# A helical minibinder against the methyltransferase RsmD

The target is RsmD from Caulobacteraceae, the enzyme that methylates guanine 966 of 16S rRNA. Its site for this binder spans a helix, strands and adjoining loops, with arginines scattered among nonpolar side chains.

Target sequence: MLRIVSGDFRGKALITPAGDHTRPTSDRARQAIFNILEHAPWSDGVRDRRVIDLFAGSGALGFEALSRGAAFCLFVETDEAARGAIRDNVDNLGGLFGKTRVHRRSATDLGVRPGADGPAFDLAFLDPPYGKGLGEQALEKLAAGGWLADGAIVVFERGSSEPPFEAPGYEMLDARDYGAARVHFLRASPGPG

Starting binder: DEEEAMELIAETEEEMKDKDNKKIVEELYKKAARLSEDSDSSELERKMDKLDPLIVKYKEENQ

All structures and binding effects here, however plausible, are computed rather than measured. Each variant is built on, and compared with, the best design so far, called the template. The binder has 63 residues, so every higher number belongs to the target.

## The central contacts of helices 2 and 3

The first variant combines M48L and I55R in binder helix 3. The Met48 backbone hydrogen-bonds to target Arg101, while Ile55 rests against Phe97 and Gly98. As modelled, the pair renders the binder far less sticky toward the target. No reliable bound arrangement emerges, and the effects of the two replacements cannot be separated.

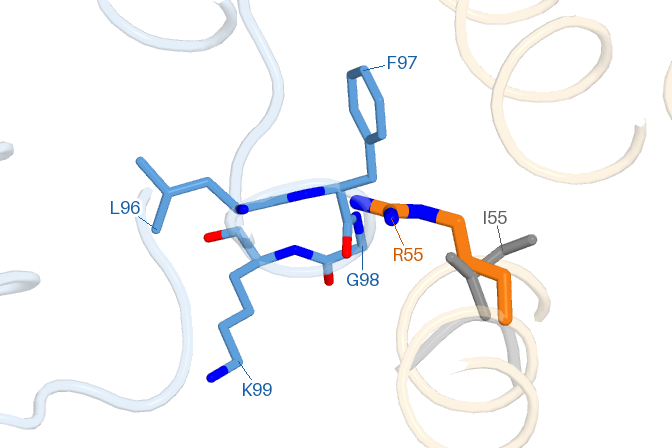
I55R laid onto the template's pose near target Phe97 and Gly98, with the old side chain gray, the new one orange and target residues blue. The close-ups each come from a single predicted structure, whose polar contacts are dashed; the text follows the consensus of the predictions, so the two can differ.

E37W changes a helix 2 glutamate that forms salt bridges with target Arg83 and Arg87, touches Val102 and shares a backbone hydrogen bond with Arg104. In this model, E37W appears to leave the binder much worse at binding. Its placement becomes uncertain, plausibly because a bulky, neutral indole cannot balance the arginines' charge.

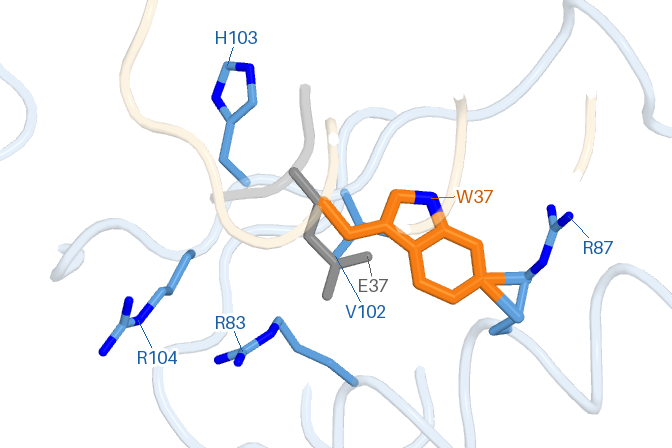
E37W beside target Arg83, Arg87 and Val102.

R34S shortens a helix 2 arginine that lies against target Arg87 despite their like charges. If R34S is made, binding is predicted to be far poorer. Removing a repulsion might seem helpful, but the long side chain may supply packing or helix stability that serine lacks. There is no trustworthy pose to check this against.

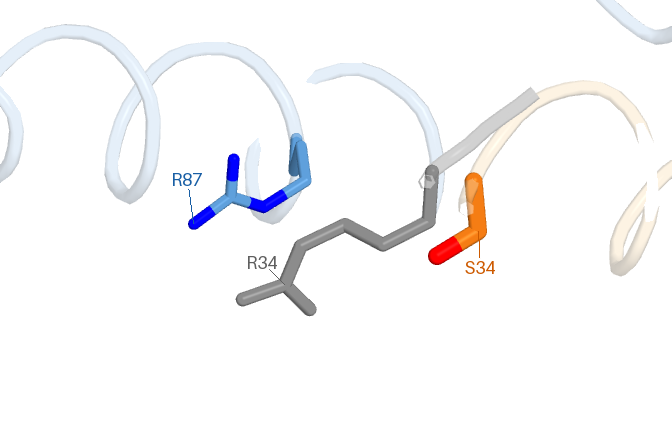
R34S beside target Arg87.

E37D keeps the charge that binder Glu37 presents to Arg83 and Arg87, on a side chain one methylene shorter. On this prediction, it would make binding much weaker. The binder has no well-defined position, which suggests that charge alone is insufficient: glutamate's reach, or its greater preference for a helix, probably matters too.

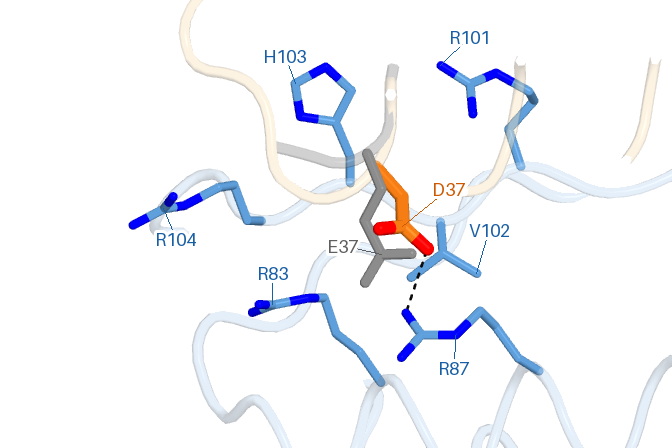
E37D with target Arg83, Arg87 and Arg104.

R34N puts a neutral amide where binder Arg34 meets target Arg87. This variant is one to drop, as it is predicted to bind far worse. Asn34 only grazes Arg87, and the backbone of binder Ser36 loses its hydrogen bond to His103. As with serine, lost packing or helix stability may outweigh any relief of repulsion.

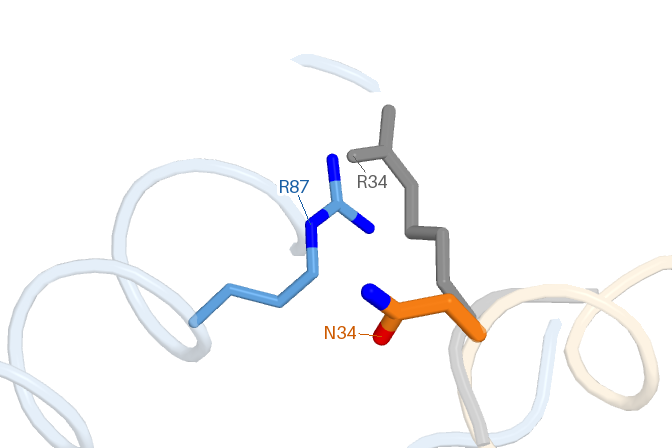
R34N next to target Arg87.

M48E introduces an acid at binder Met48, whose contact with Arg101 runs through the backbone. In the calculation, it renders the binder far less sticky, with no dependable pose. Glutamate could make the same backbone bond, so the contacts do not explain the loss.

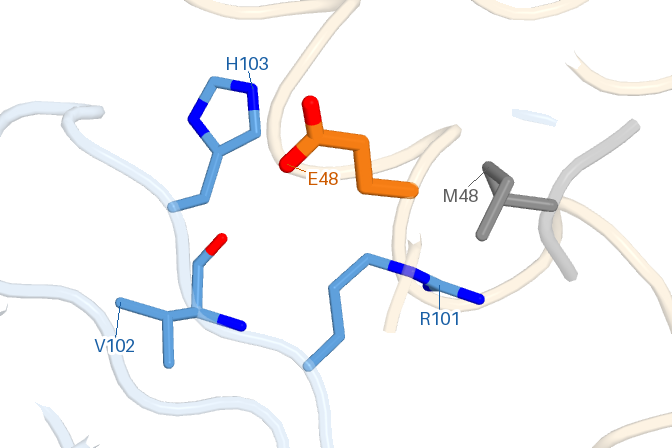
M48E laid onto the template's pose near target Arg101, Val102 and His103.

D52L replaces a helix 3 aspartate that pairs with target Arg101 and touches Phe72 and Gly98. In this model, it appears to leave the binder much worse at binding. The complex is too uncertain to inspect, but leucine cannot form the salt bridge, a likely cost.

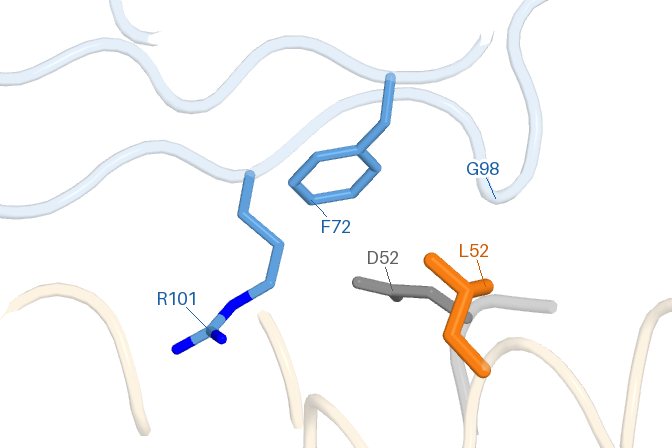
D52L among target Phe72, Gly98 and Arg101.

E37Y offers a phenol in place of the binder carboxylate that engages Arg83 and Arg87. With this replacement, binding is expected to be far poorer. No convincing pose results, and a hydroxyl is presumably a poor substitute for a full negative charge.

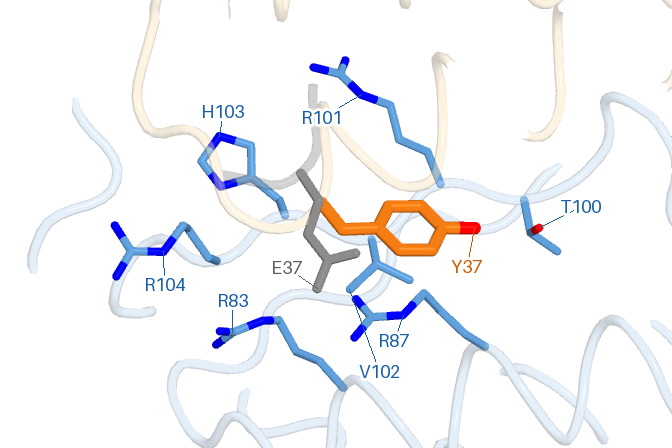
E37Y near target Arg83, Arg87 and Val102.

D38Y and I55N come together. Asp38, in the binder loop between helices 2 and 3, forms salt bridges with Arg83 and Arg104, while Ile55 lies on Phe97 and Gly98. On this prediction, the pair would make binding much weaker. The binder cannot be placed with confidence; lost charge, lost nonpolar contact or both could be responsible.

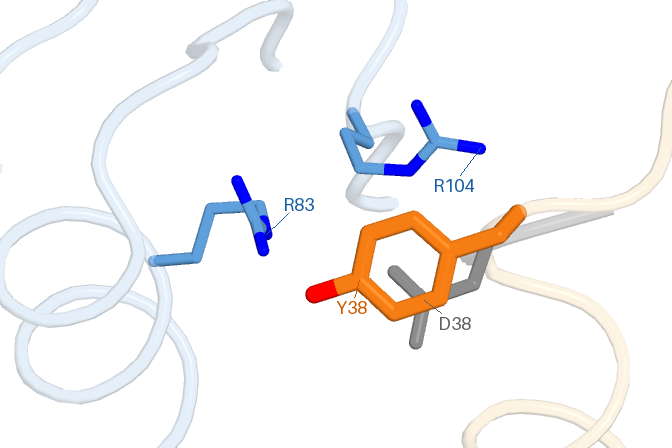
D38Y laid onto the template's pose beside target Arg83 and Arg104.

E37I puts a branched hydrocarbon where binder Glu37 touches Val102 and pairs with Arg83 and Arg87. The variant is set aside, with far worse predicted binding and no settled pose. Taken together, the replacements here suggest a need for both glutamate's charge and its shape. The starting design remains the template.

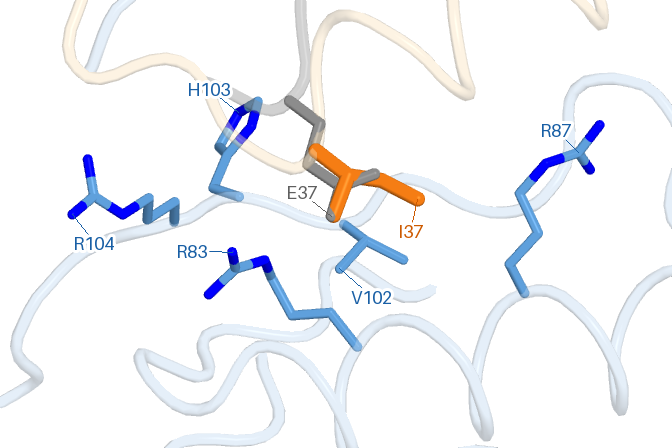
E37I with target Arg83, Arg87 and Val102.

## The connecting loop and the length of helix 3

The next variant combines D40K and V56Y. Binder Asp40, in the loop, forms a salt bridge with target Arg104, and Val56 in helix 3 touches Gly98 and Lys99. As modelled, the pair renders the binder stickier, and both replacements enter the template.

Tyr56 lies against Lys99, while Lys40 only brushes Arg105 and Asp109. Binder Tyr29 and Ile55 lose their packing against Phe97, and Ser36 its bond to His103. An aromatic ring along a lysine side chain could account for the gain, though this variant alone cannot assign the credit.

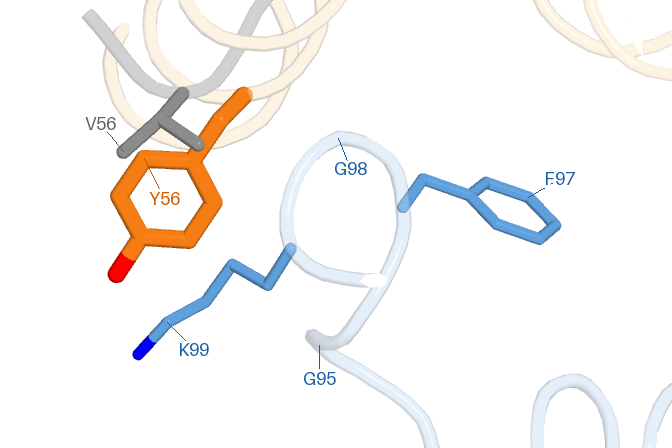
V56Y near target Phe97, Gly98 and Lys99.

E45Q neutralizes a helix 3 glutamate that, in this template, pairs with target Arg101, hydrogen-bonds to His103 and touches Pro114. In this model, it appears to leave the binder about as good at binding as before, so Glu45 stays. Gln45 hydrogen-bonds to Arg101 and His103 and contacts Pro114, while binder Ile55 regains Phe97. The charge at 45 seems dispensable.

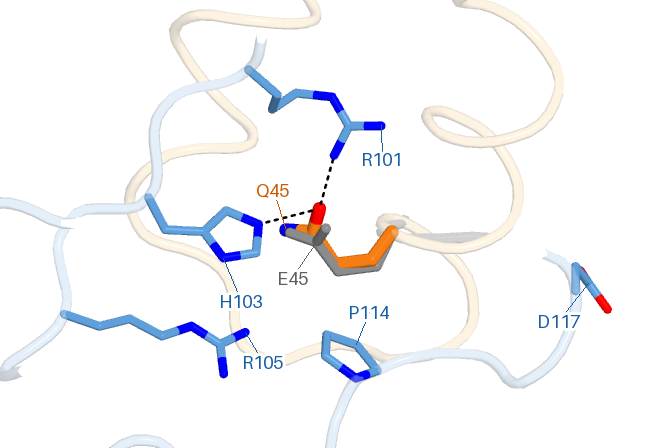
E45Q beside target Arg101, His103 and Pro114.

E45W places an indole at the same binder position, where glutamate meets Arg101, His103 and Pro114. If E45W is made, binding is predicted to be better, and this variant becomes the template.

Trp45 nestles against target Leu74, His103, Pro114 and Trp147, and covering this largely nonpolar patch probably more than repays the lost salt bridge. Elsewhere in the binder, the Glu37 backbone gains a hydrogen bond to His103, Asp52 loses contact with Phe72, and Lys40 comes up against the like-charged Arg105.

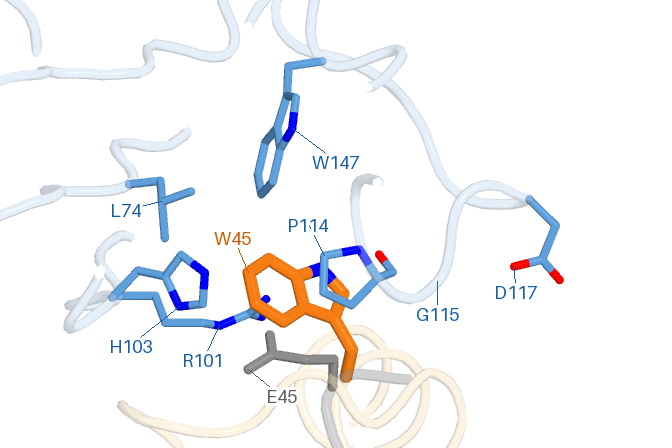
E45W among target Leu74, His103, Pro114 and Trp147.

D52Y replaces the binder aspartate that now touches Gly98 and still pairs with Arg101. On this prediction, it would make binding much weaker, so Asp52 stays. Tyr52 contacts Phe72 and hydrogen-bonds to Arg101, and binder Trp45 and Ile55 gain packing, but Ser42 loses its bond to the Gly115 backbone. As with leucine, the likely problem is the missing charge opposite Arg101, which extra packing does not seem to offset.

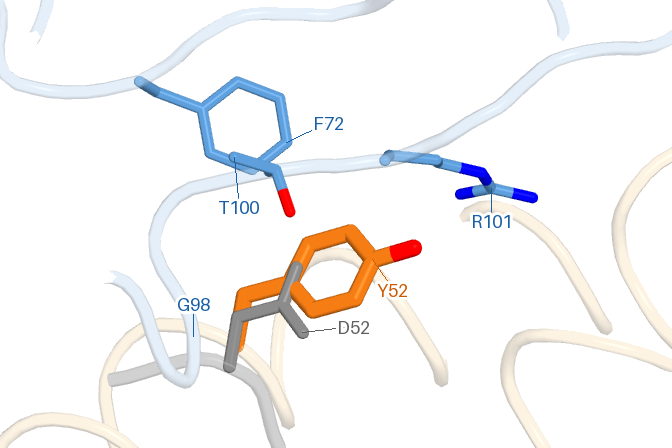
D52Y with target Phe72, Gly98 and Arg101.

I55W enlarges a helix 3 residue that by now only skims target Phe97 and Gly98. This variant is dropped, since its computed binding is far worse. Without a credible pose the cause is unclear, although a loose contact need not mean there is room for an indole.

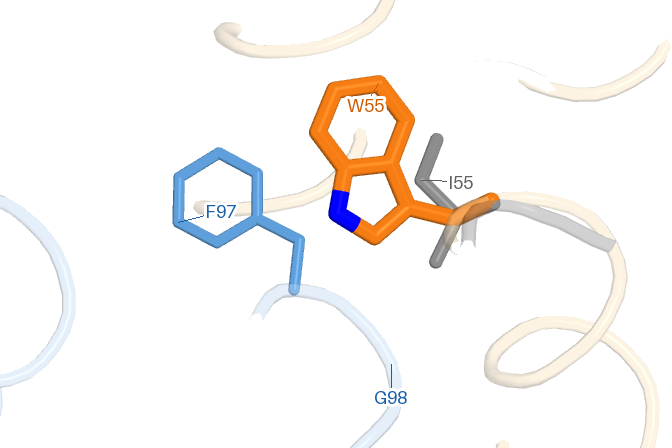
I55W laid onto the template's pose near target Phe97 and Gly98.

K40D restores the loop's original aspartate where binder Lys40 sits against target Arg105. As modelled, it renders the binder stickier, and it is kept. Asp40 forms a salt bridge with Arg105, probably turning repulsion into attraction. This also suggests that V56Y drove the earlier paired gain, though Trp45 has since changed the background.

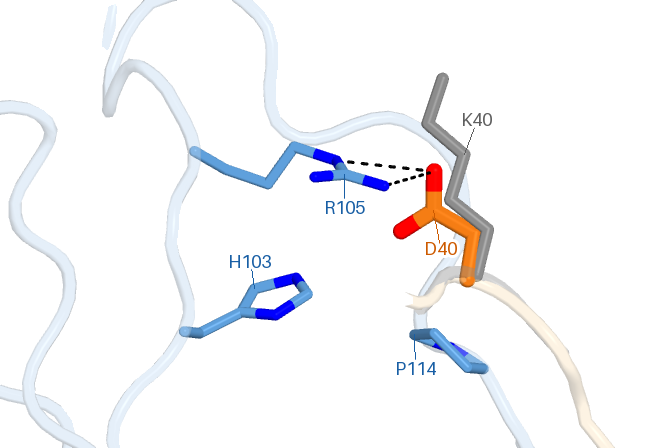
K40D beside target His103, Arg105 and Pro114.

## The whole interface

That last variant is the best overall. It differs from the start only by E45W and V56Y, yet is predicted to bind far better, with a confidently modelled interface.

Final binder: DEEEAMELIAETEEEMKDKDNKKIVEELYKKAARLSEDSDSSELWRKMDKLDPLIYKYKEENQ

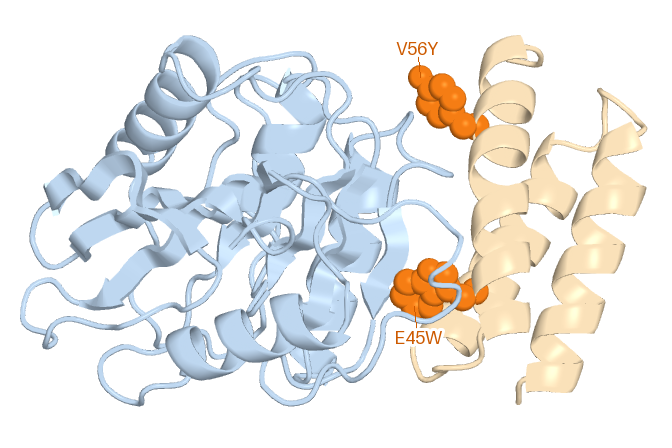
The final complex, with the target pale blue, the binder pale orange and the side chains changed by E45W and V56Y as orange spheres.

The predictions favor acids facing this target's arginines: binder Glu37 for Arg83 and Arg87, Asp38 for Arg104, Asp40 for Arg105, and Asp49 and Asp52 for Arg101. Single replacements support this at positions 37, 40 and 52. They also favor tryptophan at 45, against the Leu74 and Trp147 patch, and probably tyrosine at 56, along Lys99. Binder Tyr29 and Lys30 cover Phe97, and Lys30 and Arg46 pair with Asp91 and Asp117 respectively, though no variant probes these contacts.

The predictions disfavor shortening Glu37 or Arg34, trading the acid at 37 or 52 for a nonpolar or aromatic side chain, and leaving lysine at 40 beside Arg105. Met48 and Ile55 are best retained, since every variant that alters either has much weaker predicted binding.